A phenylalanine sits on a helix near the start of pyridoxamine 5'-phosphate oxidase, offering its ring to a binder. Around it lie an isoleucine, a glutamate, a loop with neighboring aspartates and strands that carry arginines. Our binder for this site is a nanobody.

The target: MPTDTFRAIELLGRIPYGRVSASRRALPFTTVTRHLVLDDGRLMLRLHRGYDYHRALDGSVVAYEADNVNSGAADTWSVQFTGTARVAAPAAAERERFGATPRLADGEPFDPVFLRIEPEFVTLHWLTEVPAHHLAHSA

The starting nanobody: QVQLVESGGGLVRTGGSLRLSCAASGSTSNIYATKWYRQAPGLQREWIATITRFGSTEYASSVEGRFTGSRENEETVYLYLNNLEPEDTAVYYCEVRLLFSRTAYWGQGTQVTVSS

Backbone model:
Amino acid sequence: MPTDTFRAIELLGRIPYGRVSASRRALPFTTVTRHLVLDDGRLMLRLHRGYDYHRALDGSVVAYEADNVNSGAADTWSVQFTGTARVAAPAAAERERFGATPRLADGEPFDPVFLRIEPEFVTLHWLTEVPAHHLAHSA
Amino acid sequence: QVQLVESGGGLVRTGGSLRLSCAASGSTSNIYATKWYRQAPGLQREWIATITRFGSTEYASSVEGRFTGSRENEETVYLYLNNLEPEDTAVYYCEVRLLFSRTAYWGQGTQVTVSS
């Protein structure tokens, strides 16, 4: 497996978003989440409660992925792991680190719900020495 | 298991500087973050700095610009205290967080006293 779980978790801490995936009734689904890396390397996710994804995620083994491919950096990485997600309340300091929520989610007021994941089977991949050409990396 | 020893505290005049160290022993290869706290008499313990395994730092606003943390290796972290003021008088503690561990490890603390 990839060489450094510590490095992978550190990289996850440099970006605010990732994608969580799970199965429900044998069908995969994926949704974007805001995440924090906690002071012990576990992740906490923030989702909109009204989307109801937290119900499918709570107690489930999930896959998680995050990357810097759109950052404009010369070397890009991706991190993926599995783990069991659990609905959990953040500590006050953790909630503050998440920062402000979006005001709306699909026209409804954003209503945060949080999950915690302990990463397992962590994989880190790098793309390096990418040939320079006319590529746009920023939004 | 990790054991921590803080050192480098002492008596210093206003405007002075000190270097604190946090030395870890035991199962140190799994250390994810080292955090510094301080506690003045009669007050709650206050977080002041975090130094990650790869040397990234974060500071409380009360000390940012005056205090600097650095990691020497897996076992040893420093906190440089500059431009000290009497309100910085406290016992300074380090706390170590291991990757994916729910247990925090603490040292016994080192006294910093800043005189007028």

Every structure and every judgment about binding here comes from computation, not experiment. Residues are numbered straight along each chain, with no antibody scheme. Each mutant is built on the parent, the best design so far, and compared with it. Edits are always to the nanobody.

What does K35H/L98I do? The nanobody's Lys35, in CDR1, forms a salt bridge with the target's Asp39, while Leu98 in CDR3 only grazes Asp40.

Result: The pair is predicted to destabilize the complex greatly, so the parent stays. No reliable pose emerges. Histidine is shorter than lysine and mostly neutral, so a lost salt bridge is a plausible cause, though Ile98 may contribute.

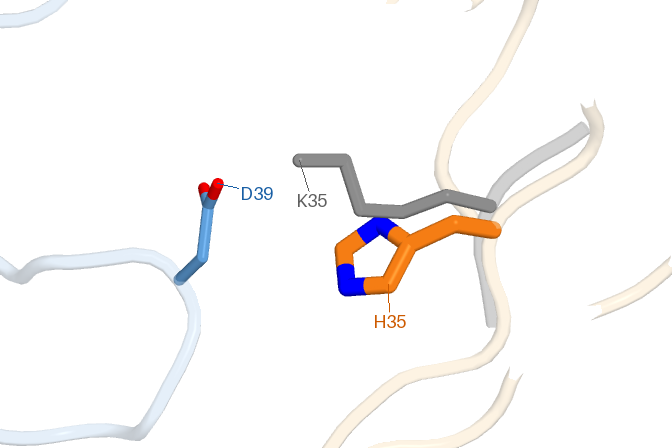
K35H beside the target's Asp39, with the old side chain gray, the new one orange and target residues blue. These views use one predicted model apiece and draw its polar contacts as dashes; a bond that most other predictions lack is treated as absent in the text.

How about S29L/F100Y? Ser29 in CDR1 brushes the target's Phe6. Phe100 in CDR3 nestles among the target's Thr5, Ile9, Gly41, Arg42, Glu118 and Pro119, and its backbone hydrogen-bonds to Asp40 and Arg42.

Result: This mutant is predicted to destabilize the complex and is set aside. Its placement is uncertain. Such an enclosed spot may lack room for a hydroxyl, but Leu29 could also be responsible.

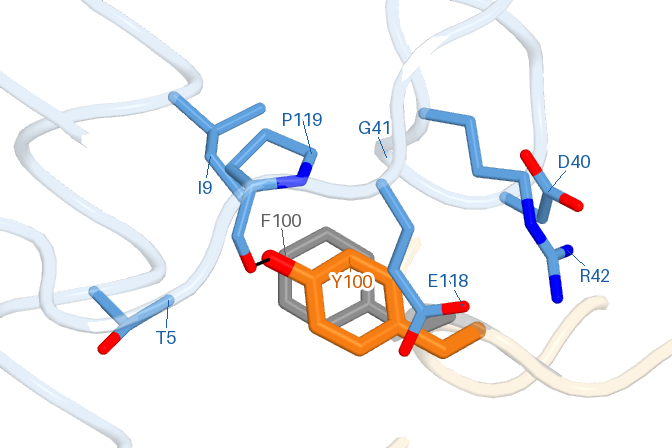
F100Y among the target's Thr5, Ile9, Arg42, Glu118 and Pro119.

What comes of F54T/L99F? Phe54 in CDR2 lies against the target's Phe6, Arg7 and Glu10, and Leu99 in CDR3 also touches Phe6.

Result: A large destabilization is predicted, and neither edit is kept. The model cannot settle on a pose. Shrinking one neighbor of Phe6 while enlarging another may spoil the fit around its ring.

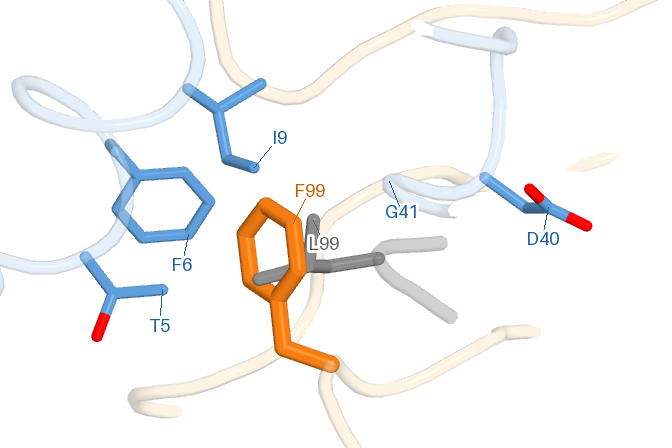
L99F near the target's Thr5, Phe6 and Ile9.

And R53K/F54L? These adjacent CDR2 residues both rest on the target's Phe6, with Phe54 extending to Arg7 and Glu10.

Result: Predicted stability is essentially unchanged, and the parent stands. Lys53 still meets Phe6, while Leu54 keeps only Arg7 and Glu10. Elsewhere, the nanobody's Arg97 loses its salt bridge to Asp40. Similar side chains seem to serve well enough here.

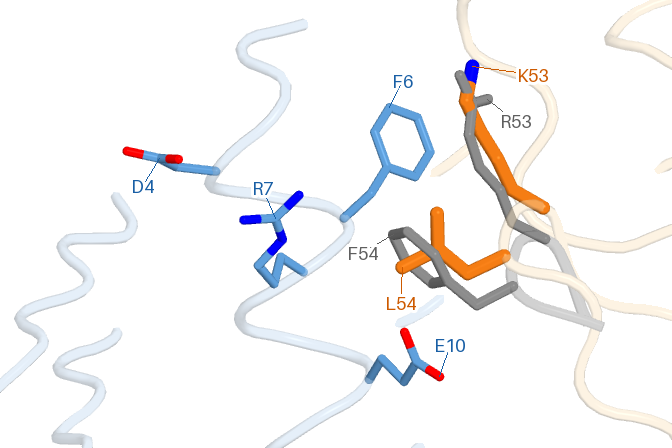
R53K/F54L facing the target's Phe6, Arg7 and Glu10.

How does R53I/F54N fare? It replaces the same residues along the target's helix with a branched hydrocarbon and a small amide.

Result: The edits are predicted to destabilize the complex and are dropped. There is no dependable pose to inspect. Compared with lysine and leucine, they may offer too little reach at 53 or too little nonpolar surface at 54.

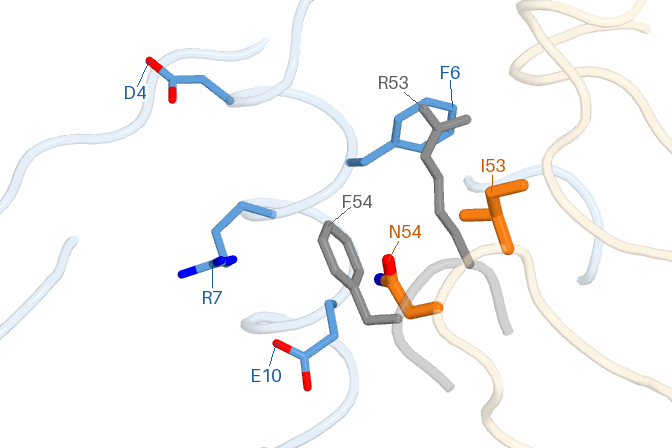
R53I/F54N with the target's Phe6, Arg7 and Glu10.

What about S29D/S101R? Both serines are peripheral: Ser29 skims the target's Phe6, and Ser101 in CDR3 skims Asp40 and Arg42.

Result: The prediction is a less stable complex, so both serines remain. The binding geometry is unresolved. Arg101 could be repelled by the target's Arg42, or Asp29 could sit poorly near a nonpolar ring.

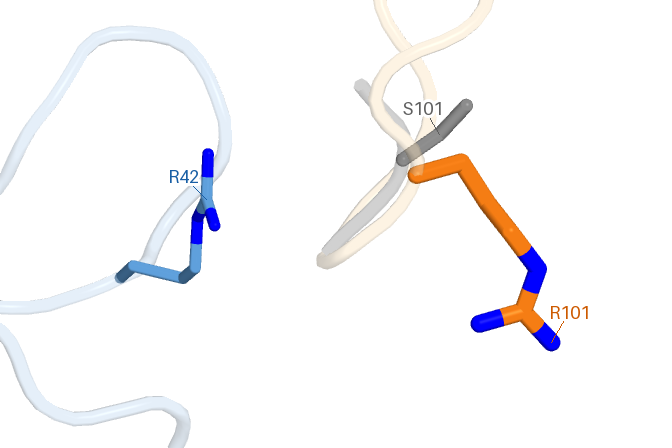
S101R next to the target's Arg42.

Where does I31P/R53L lead? Ile31 in CDR1 has a glancing contact with the target's Phe6, and Arg53 leans on it more fully.

Result: Together they are predicted to destabilize the complex severely, and the parent is retained. No trustworthy pose is found. Proline may distort CDR1, and leucine, like isoleucine, may be too short at 53.

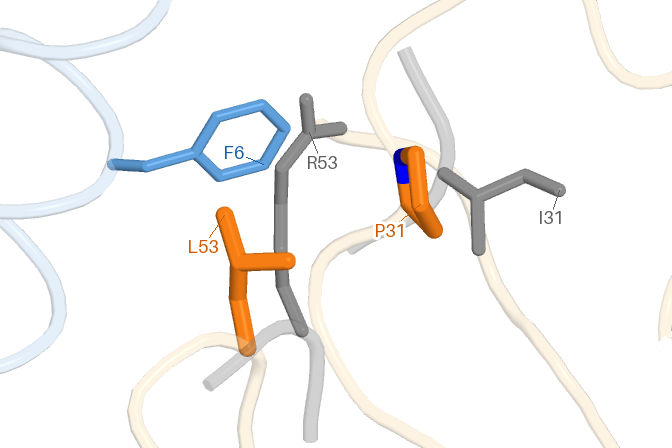
I31P/R53L around the target's Phe6.

What happens with R97Y/R102W? In CDR3, the nanobody's Arg97 touches the target's Asp39 and forms a salt bridge with Asp40. Arg102 lies against the target's Arg42, positive beside positive.

Result: This pair is predicted to destabilize the complex heavily and is discarded. The model is unsure where the nanobody sits. Bulky rings may fit badly among these charged groups, outweighing any relief from repulsion.

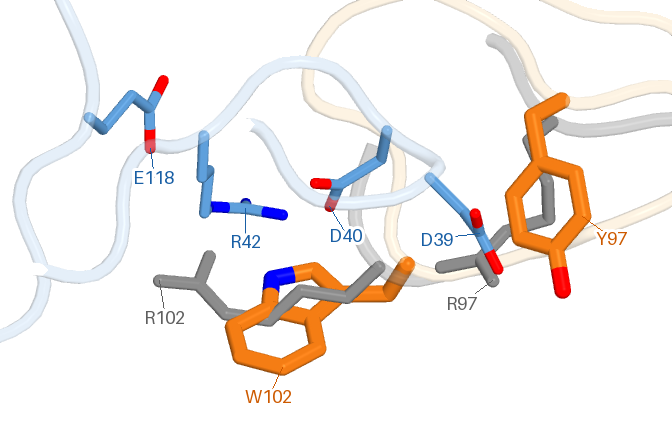
R97Y/R102W near the target's Asp39, Asp40, Arg42 and Glu118.

What is the effect of N30V/L99N? Asn30 in CDR1 makes only light contact with the target's Phe6, whereas Leu99 sits against it.

Result: Predicted stability falls sharply, leaving the parent in place. No firm pose is available. Asparagine is close to leucine in size but polar, so it probably suits the ring less well, though Val30 cannot be cleared.

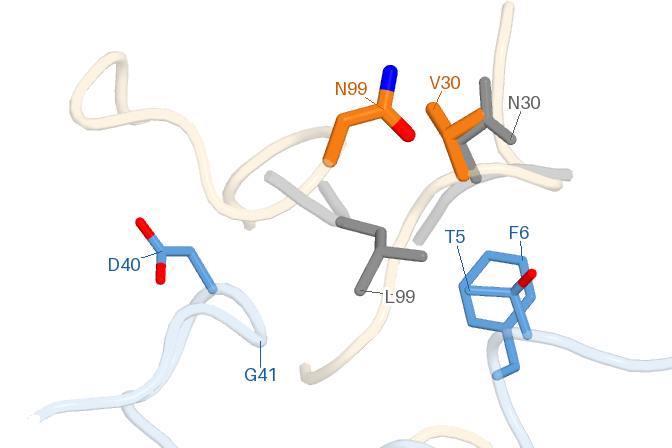
N30V/L99N laid onto the parent's pose, near the target's Thr5, Phe6, Asp40 and Gly41.

How does T52S/S101E turn out? Thr52 in CDR2 just reaches the target's Glu10, and Ser101 sits at the fringe of Asp40 and Arg42.

Result: The complex is predicted to be about as stable as before, and the edits are not adopted. Ser52 has no lasting contact, Glu101 stays at the fringe, and the nanobody's Arg97 again loses its bridge to Asp40. The glutamate apparently finds no real partner in Arg42.

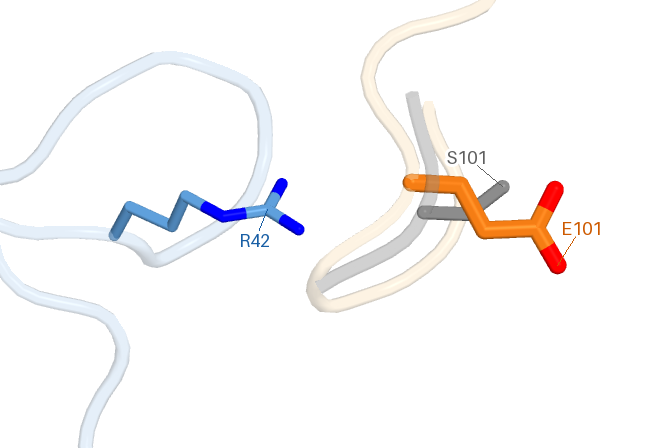
S101E alongside the target's Arg42.

What of R97K/L99F? The nanobody's Arg97 pairs with the target's Asp40, and Leu99 contacts Phe6. One edit preserves charge, the other nonpolar character.

Result: They are predicted to destabilize the complex strongly and are left behind. The pose is again uncertain. Both mutants containing L99F do much worse, suggesting limited room at 99, although that edit is never tested alone.

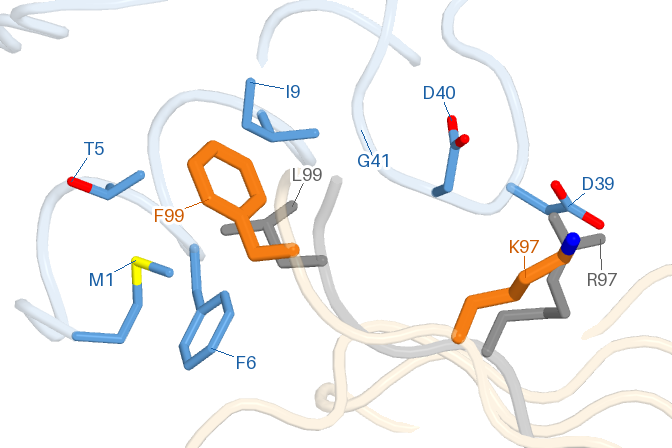
R97K/L99F with the target's Phe6, Ile9, Asp39 and Asp40.

What does I31R/Y32R bring? Ile31 grazes the target's Phe6, while Tyr32, also in CDR1, spans Phe6, Ile9, Asp39, Asp40 and Gly41.

Result: A major destabilization is predicted, and the parent carries on. No convincing pose appears. Despite the nearby aspartates, arginine may be a poor substitute for a ring lying against Phe6 and Ile9.

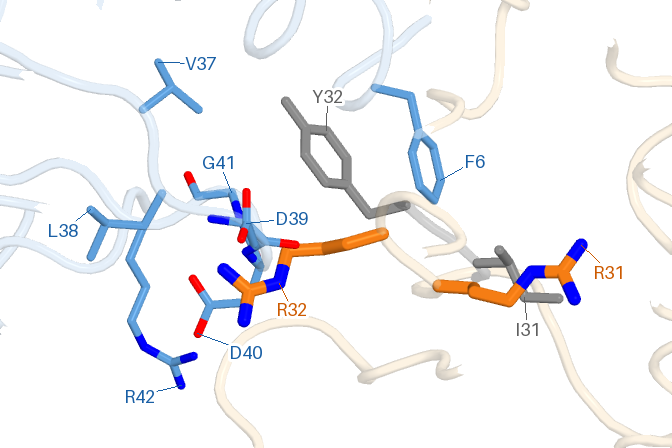
I31R/Y32R laid onto the parent's pose, by the target's Phe6, Val37, Asp39 and Asp40.

And Y32R/R102K? Tyr32 lies between the target's helix and aspartate loop, and Arg102 adjoins the target's Arg42.

Result: This mutant too is predicted to destabilize the complex greatly and is not kept. Its contacts cannot be read reliably. The shared Y32R is the natural suspect, and lysine would leave the repulsion at 102 in place.

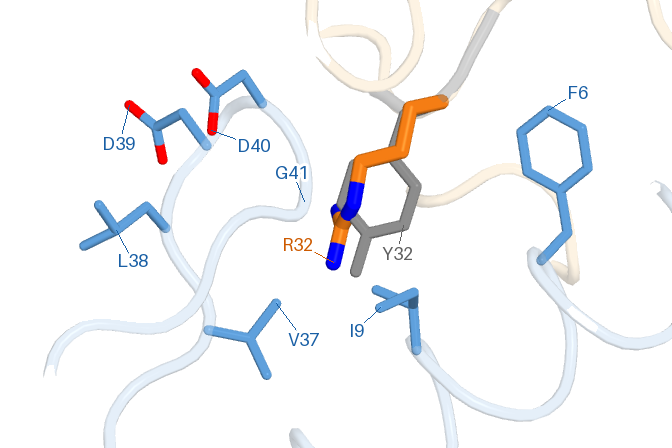
Y32R amid the target's Phe6, Ile9, Val37 and Asp39.

What follows from Y32F/R102D? It removes the hydroxyl from the ring that touches the target's Phe6 and Ile9, and reverses the charge facing Arg42.

Result: The pair is predicted to stabilize the complex greatly and becomes the parent. Phe32 keeps the tyrosine's contacts and adds the target's Val37. Asp102 forms a salt bridge with Arg42, although it lies near the like-charged Asp40. Better nonpolar packing and a repulsion turned into attraction could both help, and their shares cannot be separated.

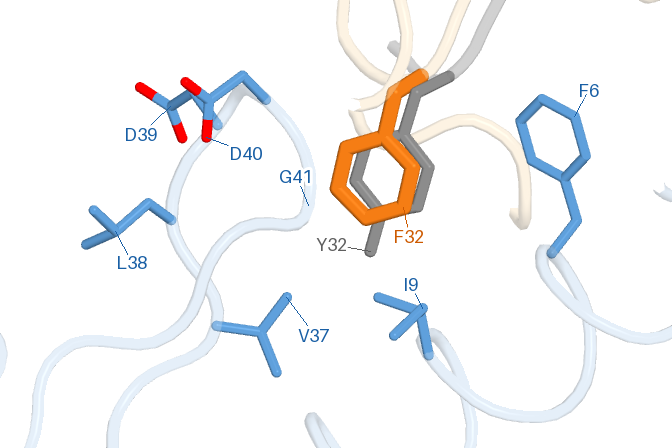
Y32F with the target's Phe6, Ile9, Val37 and Asp39.

What does S56D/T103A change? Ser56 in CDR2 hydrogen-bonded to the target's Glu10 in the starting design, but in this parent neither it nor Thr103 in CDR3 holds a persistent contact.

Result: The edits are predicted to stabilize the complex, and both carry forward into a new parent. Neither new residue engages the target consistently, so their contacts do not explain the gain.

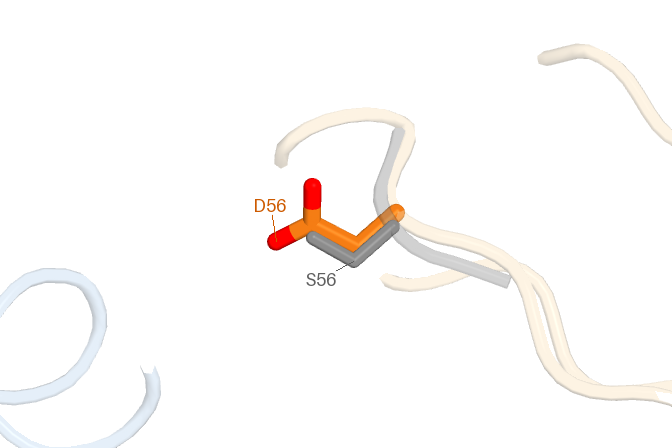
S56D, with no target residue close enough to draw.

How about S101M/D102N? Ser101 brushes the target's Asp40 and Arg42. Asp102, still near Asp40, now forms salt bridges with both Arg42 and Arg116.

Result: The complex is predicted to be far less stable, so the parent is unchanged. No pose is well supported. Asparagine keeps aspartate's shape without its charge, which points to the lost salt bridges, though methionine may add to the cost.

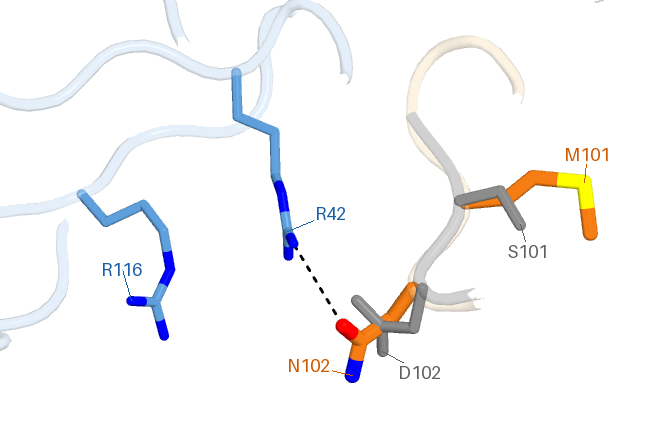
S101M/D102N near the target's Arg42 and Arg116.

What happens with F54G/R97F? Phe54 rests on the target's Phe6 and Glu10, and the nanobody's Arg97 forms a salt bridge with Asp40.

Result: This pair is predicted to destabilize the complex and is passed over. Phe97 touches Asp39, and the Gly54 backbone and Thr52 hydrogen-bond to Glu10, but Asp56 now presses against that same negative residue. Phe32 loses Phe6, Ala33 loses Asp39, and Glu58 loses the target's own Arg97. Thinner packing around Phe6 and the new repulsion probably outweigh the hydrogen bonds.

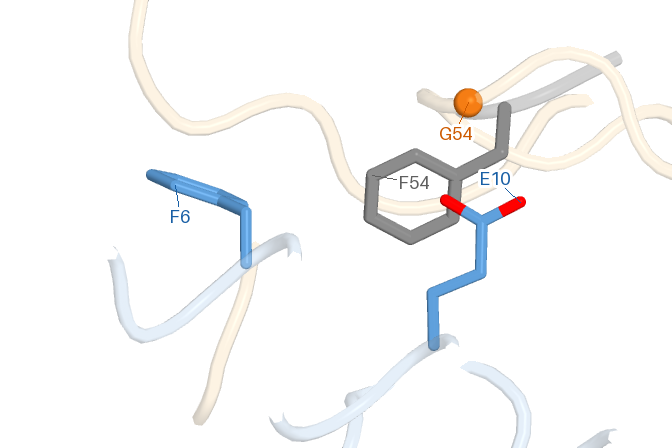
F54G beside the target's Phe6 and Glu10.

The best design overall carries Y32F/S56D/R102D/T103A. It is predicted to form a much more stable complex than the starting nanobody, with moderate confidence in the modelled interface.

Its sequence: QVQLVESGGGLVRTGGSLRLSCAASGSTSNIFATKWYRQAPGLQREWIATITRFGDTEYASSVEGRFTGSRENEETVYLYLNNLEPEDTAVYYCEVRLLFSDAAYWGQGTQVTVSS

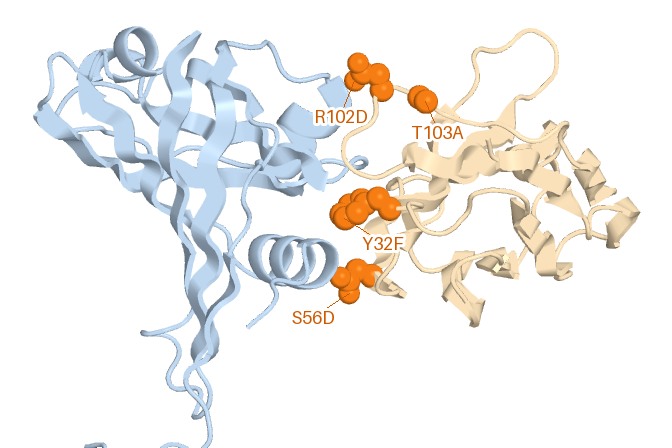
The final complex, with the target pale blue, the nanobody pale orange and the side chains changed from the start as orange spheres.

So what does this target want? Since the edits came in pairs, the lessons for single positions are inferences. The predictions favor close nonpolar packing around its Phe6 and Ile9. On the nanobody, that means phenylalanine at 32 and 100, leucine at 99, a long arginine or lysine at 53, and a sizable nonpolar residue at 54.

Around that core, they favor matched charges: the nanobody's Lys35 against the target's Asp39, Glu58 against the target's Arg97, and above all Asp102 against Arg42 and Arg116. The nanobody's Arg97 pairs with Asp40, although that bridge can lapse at little predicted cost.

The predictions argue against arginine at 32, proline at 31, a larger or polar residue at 99, tyrosine at 100, small side chains at 54, and giving up either the positive charge at 35 or the negative charge at 102.